The target was ribonuclease P protein component 4 from Candidatus Hadarchaeia, a subunit of the enzyme that trims precursor tRNAs. Its site spanned helices, strands and loops rich in arginine and lysine.

Target sequence: MSMTHRKRHRSQLDENRSLALERVIRLFELAEETFGKNPELADRYVRAAWKLKTRYNLRLPRSLRMRFCRKCLSYWRPGVSSRVRVKSGRIIITCLRCGRVKRLPYGTGGGSKLPAEALGKNVNTACDQKLED

Starting binder, a helical design of 70 residues: SEEEEEEIEEYEEEYAEVFSEAERRILRRAIRRAFRIVRRRGLSGSDRSDVLWDAEDAALEIVLERRARQ

In silico complex, binder last:
């Protein structure tokens, strides 16, 4: 295998991965835009993004990894399809579709850089899914 | 492999401002072990992703347990 062939092949793969990641980002934008009207379609966008991720072995940035359930591939909207709590230096995300819980460190040890959209707007408020009596 | 080590560095960098150095070592070890499993079992696609994500989640739980004991 010549250096020219290997270098060209690797450059093409890097371009394909970059395009795939841009498409994944766009699919998550579409999922966010459509979730209120058609949550099933938002979930389909997540599944399409997952196929790209696995085909190209993409590493999704943490901001995207926190916008869907890894187990059931549902799009997460805090307060609707997910619940987000902040306790004692941790963030707890519960998928309301399948019950999966994900816990993340927050603060301490160097500061917090977790994306705000992954945390939702009501991070310090109890779940506003309190049932009406 | 060298591609795996580059990916491990990217995992560490995502947590660089949240994790201490000791916590980053926990993450690094977990992801290296996961890549060994992936390689030994010949995993690809979703199975590969599941192993790596489970390892990341397990490392996060260890970090949380250590922080809780302090």
């Amino acid at each position: 295998m010549s250096m020219t062939h290997r270098k060209r092949h690797r450059s093409q793969l890097d371009e394909n991965r970059s395009l795939a990641l841009e498409r994944v980002i766009r699919l998550f934008e579409l999922a966010e835009e459509t979730f209120g009207k058609n949550p099933e379609l938002a979930d389909r966008y997540v599944r399409a993004a997952w196929k790209l991720k696995t085909r190209y072995n993409l590493r999704l940035p943490r901001s995207l990894r926190m916008r869907f359930c890894r187990k059931c591939l549902s799009y997460w909207r805090p307060g609707v399809s997910s619940r987000v709590r902040v306790k004692s230096g941790r963030i707890i995300i519960t998928c309301l579709r399948c019950g999966r819980v994900k816990r993340l460190p927050y603060g301490t040890g160097g500061g917090s850089k977790l994306p705000a959209e992954a945390l939702g707007k009501n991070v310090n408020t109890a779940c506003d899914q309190k049932l009406e009596d | 492999s060298e591609e795996e080590e580059e990916e491990i560095e990217e995992y560490e960098e995502e947590y660089a401002e949240v994790f201490s150095e000791a916590e980053r070592r926990i993450l690094r070890r977990a992801i290296r072990r996961a890549f060994r499993i992936v390689r030994r079992r010949g995993l690809s696609g979703s199975d590969r992703s599941d192993v790596l994500w489970d390892a990341e989640d397990a490392a996060l739980e260890i970090v949380l347990e250590r922080r809780a004991r302090q």

All structures and binding outcomes described here were computed, not measured. Each mutant was compared with its parent sequence, the best design up to that point. Residues belong to the binder unless marked as the target's.

E10→D/F19→W/R67→N was a large predicted loss. In the parent sequence, E10 formed a salt bridge with target R59, F19 lay against target P105, and R67 hydrogen-bonded to the backbone of target G107. The mutant could not be placed reliably, so the responsible substitution was unclear.

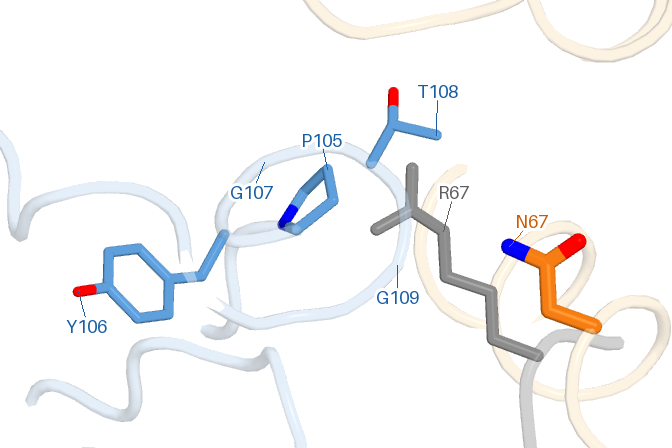
R67→N near target P105, G107 and T108, with the old side chain gray, the new one orange and target residues blue. Here and below, any dashes link polar atoms that lie close in one sampled model; the text counts only contacts that most of the models share.

Y15→W/V18→E/S49→A/L64→E was far less likely to bind, by the model. V18 and L64 had both rested on target P105, Y15 on target R62, and S49 had hydrogen-bonded to target K53. No dependable pose emerged, though two carboxylates would plausibly suit a nonpolar proline ring poorly.

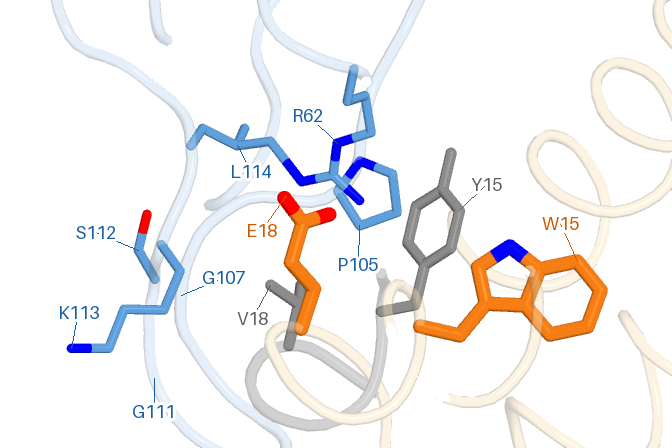
V18→E and Y15→W, overlaid on the parent pose, near target R62, P105 and S112.

E10→R/V18→F/E61→K was expected to reduce affinity. E10 and E61 had paired with target R59 and R103, so reversing their charges probably replaced attraction with repulsion. The pose was uncertain, leaving the fit of F18 beside target P105 unknown.

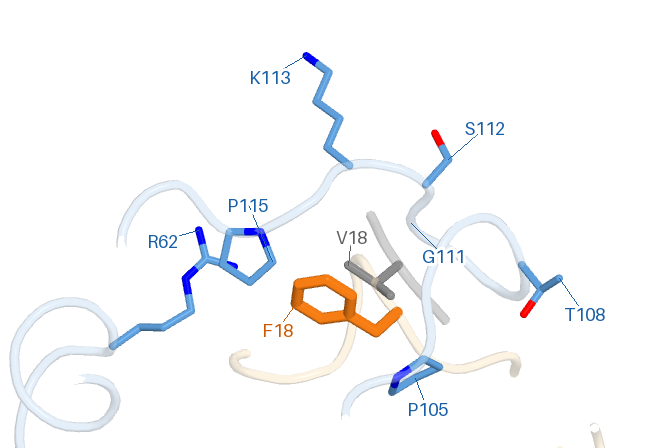
V18→F near target R62, P105 and S112.

F19→M/R48→W was predicted to be advantageous and became the parent sequence. Loop residue M19 still touched target P105, and W48 in helix 3 still touched target N57. The G45 backbone gained a hydrogen bond to that asparagine, while E10 lost its salt bridge. Removing a positive charge near a basic surface may have helped, but neither substitution was tested alone.

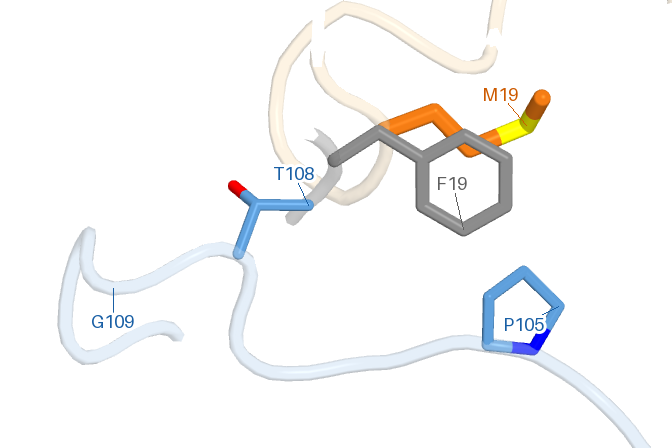
F19→M beside target P105, T108 and G109.

M19→L/S46→K/W53→G brought a predicted gain and was carried forward. L19 stayed on target P105, but K46 only grazed target T54, and glycine gave up the tryptophan's packing against target W50, K53, R65, F68 and R70. Elsewhere, E10 regained its salt bridge and W48 reached target L58. Less bulk in helix 3 may have let the binder settle differently, although the local contacts did not explain the gain.

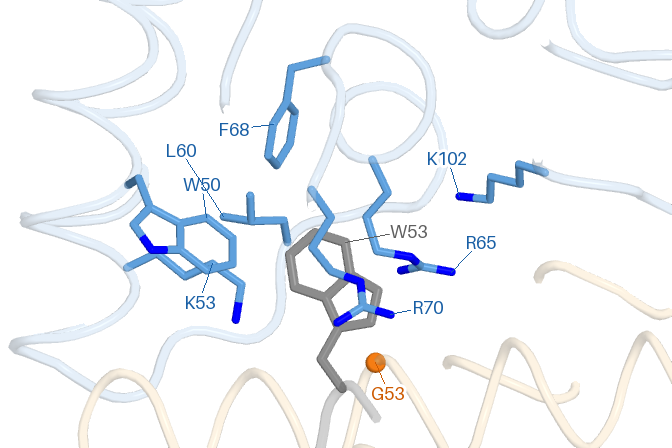
W53→G among target W50, K53, R65, F68 and R70.

L19→N/S44→L/G53→E/R67→Y was predicted to be severely damaging. L19 had packed against target P105 and R67 against target T108, while the other two positions made only glancing contact. A polar amide may have been a poor partner for the proline, but there was no trustworthy pose to check.

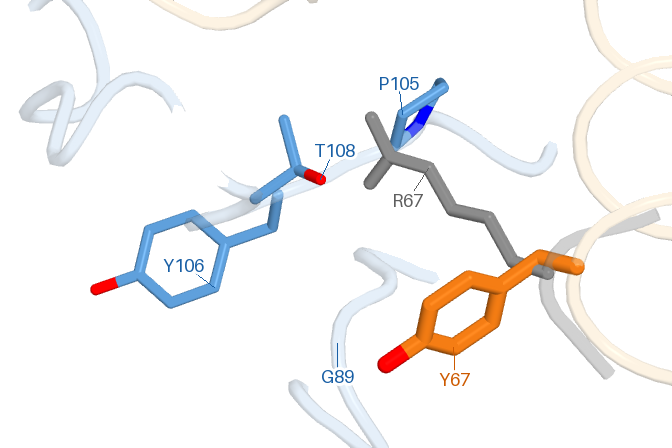
R67→Y, overlaid on the parent pose, near target P105, Y106 and T108.

V18→Y/L19→M/E65→D was expected to enhance affinity and was kept. Where valine had only brushed the surface, Y18 packed against target R62 and S112 and hydrogen-bonded to the backbone of target K113. M19 remained on target P105, and D65 had no lasting contact. Tyrosine's longer reach was a plausible cause, though D54 and D57 also gained salt bridges to target K71 and K102.

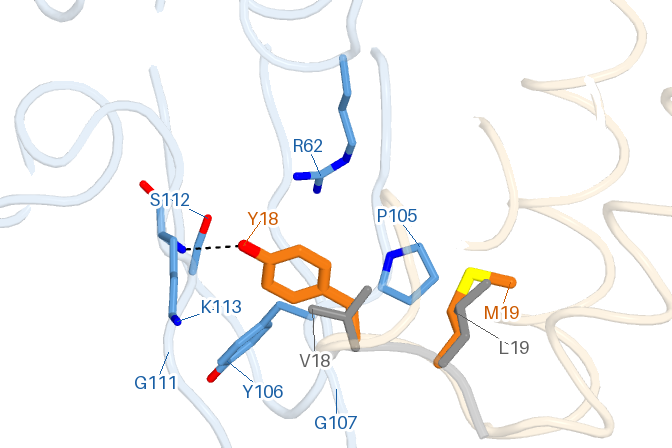
V18→Y and L19→M near target R62, P105, S112 and K113.

With E7→A/D50→Y/L64→V came a large predicted loss. Alanine removed a salt bridge to target R17 and packing on target R59, and Y50 traded a salt bridge to target R70 for contact with target W50. V64 kept the leucine's partners, which made the two missing acids the likelier cause.

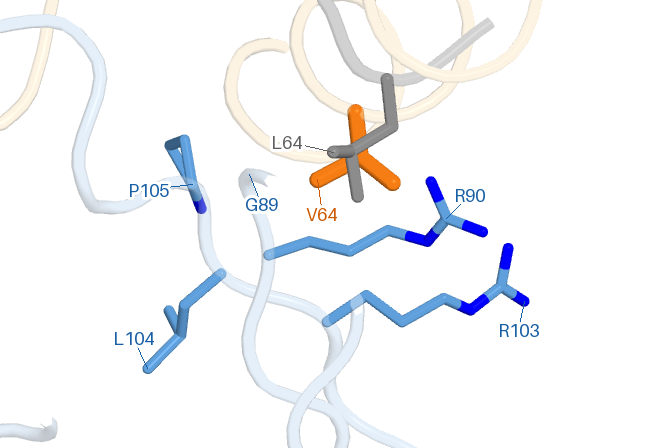
L64→V against target R90, R103, L104 and P105.

E2→Y/E6→R/E13→R was more likely to bind, by the model, and became the parent sequence. None of these helix 1 positions touched the target steadily before or after, and D50 lost its salt bridge to target R70. The contacts did not account for this result.

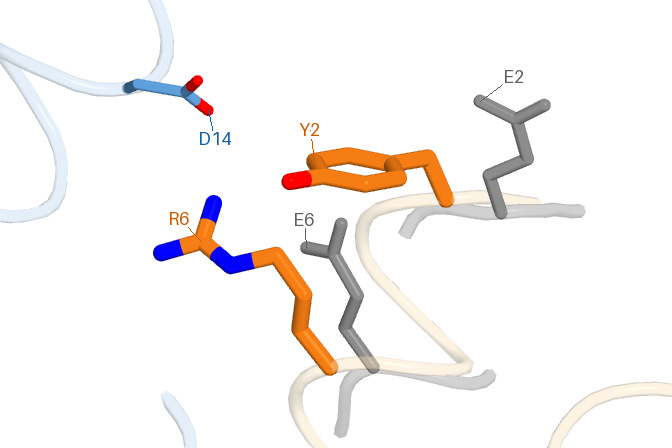
E6→R and E2→Y, shown with target D14.

E7→Q/E14→W/G53→W/L64→T was expected to reduce affinity sharply. E14 had bridged target R59 and R65 and hydrogen-bonded to the backbone of target R62, whereas tryptophan offered only packing. Q7 lost the bridge to target R17, T64 kept its neighbors, and the pose shifted. The restored W53 packed broadly, but that apparently could not replace the charge pairs of helix 1.

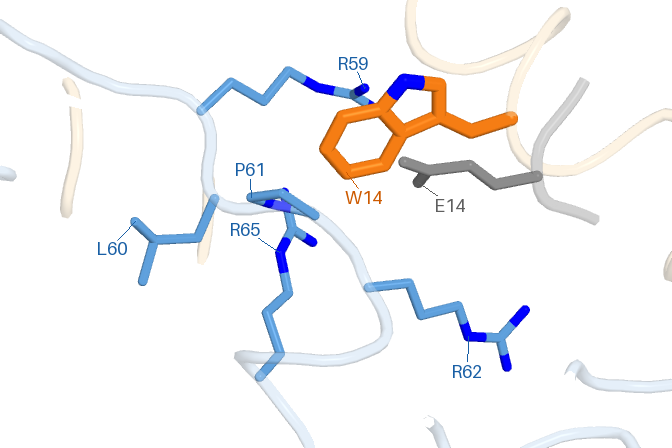
E14→W near target R59, P61, R62 and R65.

A22→S/R32→E/L60→N was predicted to be tolerated, with no clear change, and was not adopted. Both helix 2 positions stayed out of steady contact. N60 still lay against target P105 and also reached target L104, suggesting that leucine was dispensable there.

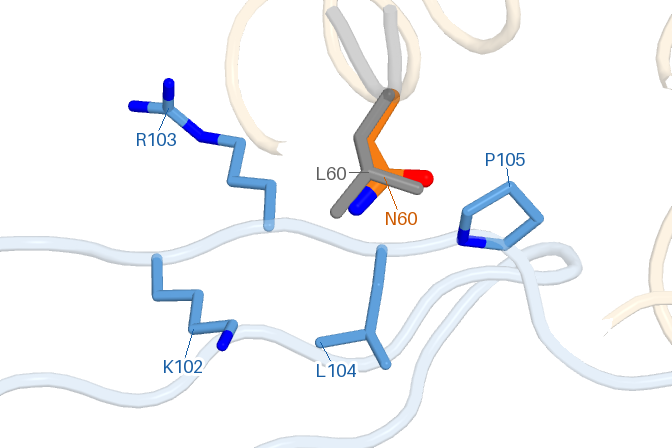
L60→N beside target L104 and P105.

For E3→K/E17→I/D65→N, the model predicted a large loss. K3 exchanged a like-charge approach to target D14 for a hydrogen bond to target N57, seemingly a good trade, while I17 and N65 stayed peripheral. However, E7 switched its salt bridge from target R17 to target R59, Y11 left target R65, and G45 lost its hydrogen bond. These indirect changes may have outweighed the local relief.

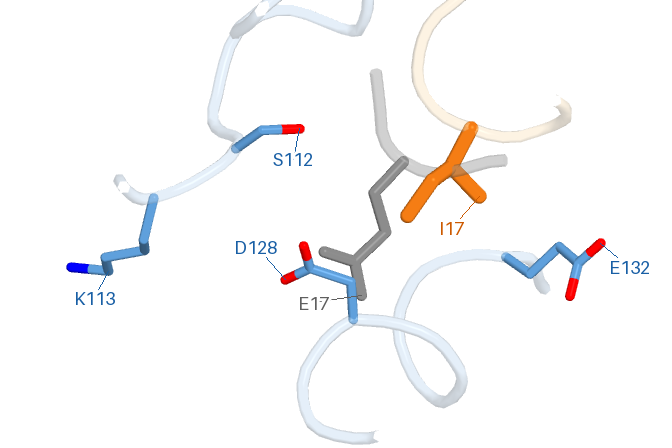
E17→I near target S112 and K113.

E17→L/F35→Y/L60→N/I62→L gave a predicted gain and was carried forward. L17 and Y35 only skimmed the target, L62 made no steady contact, and N60 stayed on target P105. E61 added packing against target R103, while D57 lost its bridge to target K102. These small changes offered no clear explanation, and L60→N had already appeared in a neutral mutant.

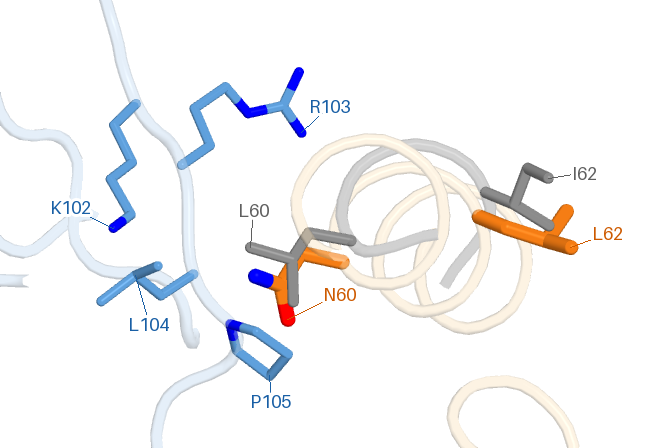
L60→N and I62→L, shown with target K102, R103, L104 and P105.

E3→Y/E7→N/E14→N/W48→T was much less likely to bind, by the model. The shorter, neutral asparagines lost the salt bridges to target R17, R59 and R65, and T48 no longer reached target N57 and L58. New packing of Y3 on target L13 and R17 seemed too little to compensate.

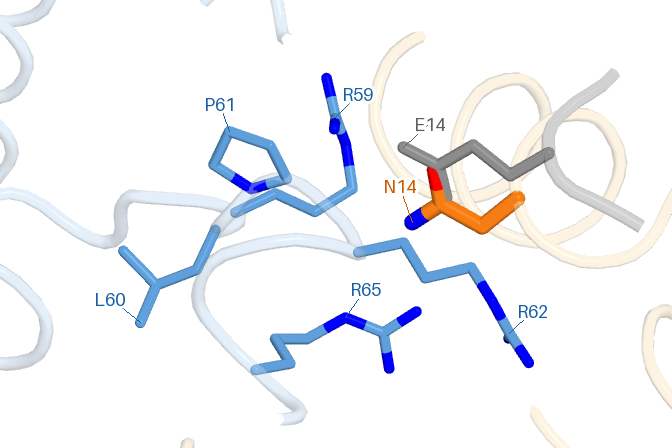
E14→N near target R59, R62 and R65.

E10→L/A16→S/I31→M/W48→R left predicted affinity about the same, and the parent sequence was retained. L10 packed against target R59 in place of a salt bridge, while S16 and M31 stayed off the interface. R48 kept contact with target N57 and hydrogen-bonded to its backbone, perhaps offsetting the nearby positive charge of target K53.

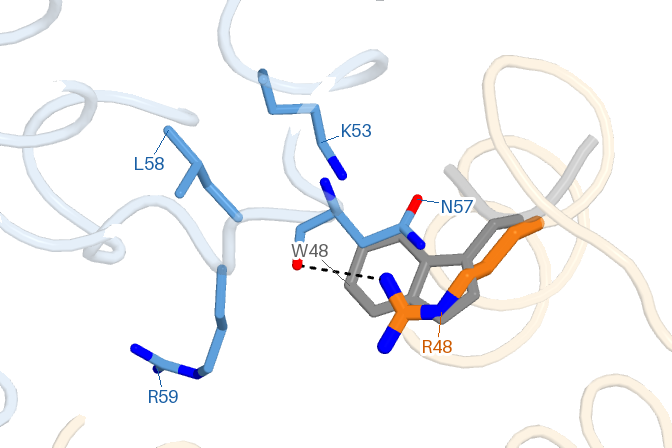
W48→R near target K53, N57 and L58.

E10→D/Y18→N/V63→W was predicted to be highly damaging. D10 lost the bridge to target R59, N18 left target R62 and P115, and W63 left target P105. The binder took a different pose, touching target R23 and R26, so the original site may not have accommodated this mix of shorter and bulkier side chains.

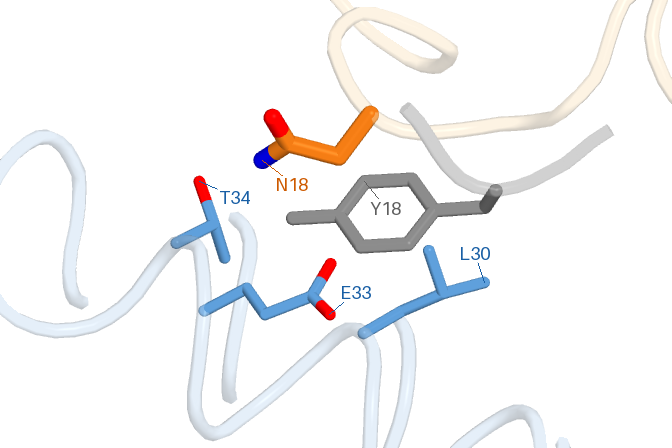
Y18→N, with the parent binder overlaid on the new pose, near target L30, E33 and T34.

Y15→W/G53→D was a predicted loss. D53 gained a salt bridge to target K53, but W15 lost the tyrosine's packing on target R62, and Y11 and S49 slipped from target R65 and W50. Either larger side chain could have displaced its neighbors.

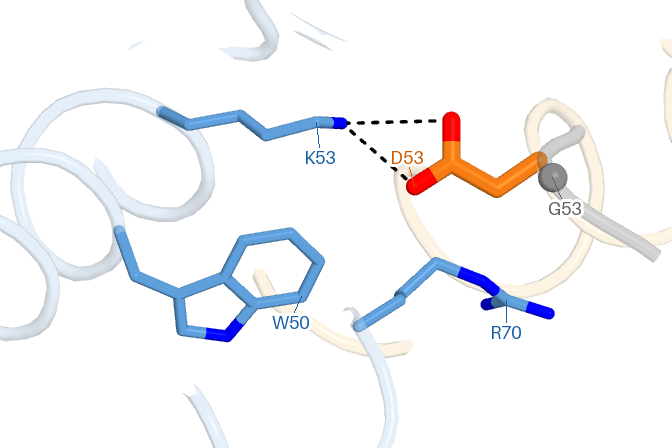
G53→D among target W50, K53 and R70.

E7→Q/R13→Y/W48→N/D57→Y was expected to reduce affinity greatly. E7 had paired with target R17, D57 with target R70 and R100, and W48 had covered target N57 and L58. No reliable pose was found, plausibly because both helices lost anchoring residues at once.

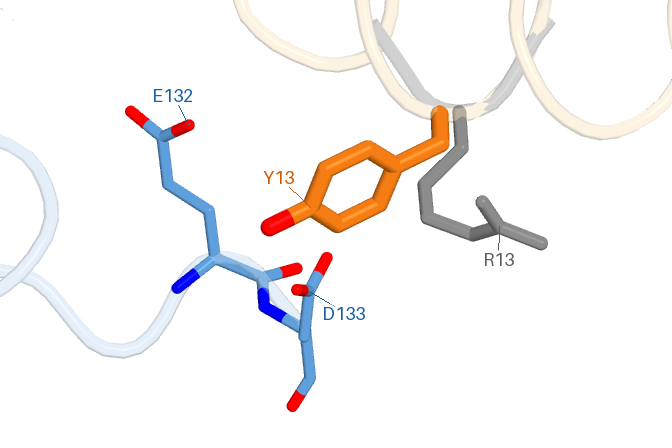
R13→Y, overlaid on the parent pose, with target E132 and D133.

The best design overall was the one produced by E17→L/F35→Y/L60→N/I62→L. It also carried E2→Y/E6→R/E13→R/V18→Y/F19→M/S46→K/R48→W/W53→G/E65→D relative to the start. By the model, it was far more likely to bind than the starting binder, and its interface was predicted with confidence.

Its sequence: SYEEEREIEEYEREYALYMSEAERRILRRAIRRAYRIVRRRGLSGKDWSDVLGDAEDAANELVLDRRARQ

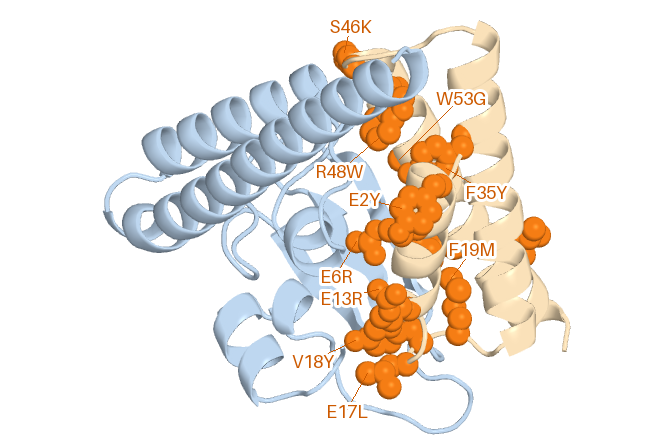
The whole final complex, with the target pale blue, the binder pale orange and side chains that differ from the start as orange spheres.

The predictions favored a binder that met this basic site with acids on two helices, although every mutant combined substitutions and individual roles remained inferences. On helix 1, they favored E7 against target R17 and E14 between target R59 and R65, with Y11 and Y15 lying on neighboring target arginines. Every mutant that replaced E7 or E14 was a large predicted loss, whereas position 10 tolerated leucine. On helix 3, D50, D54 and D57 surrounded target R70, while E56 and E61 paired with target R65 and R103.

Alongside these charges, the predictions favored nonpolar M19, V63 and L64 around target P105, tyrosine at position 18 reaching target R62, a long side chain such as tryptophan or arginine at 48 against target N57, and glycine at 53. Position 60 accepted asparagine. They disfavored combinations that neutralized or reversed the main acids, shortened position 48, put tryptophan at 15, or placed polar side chains at 19 or 64, even when those combinations made new contacts elsewhere.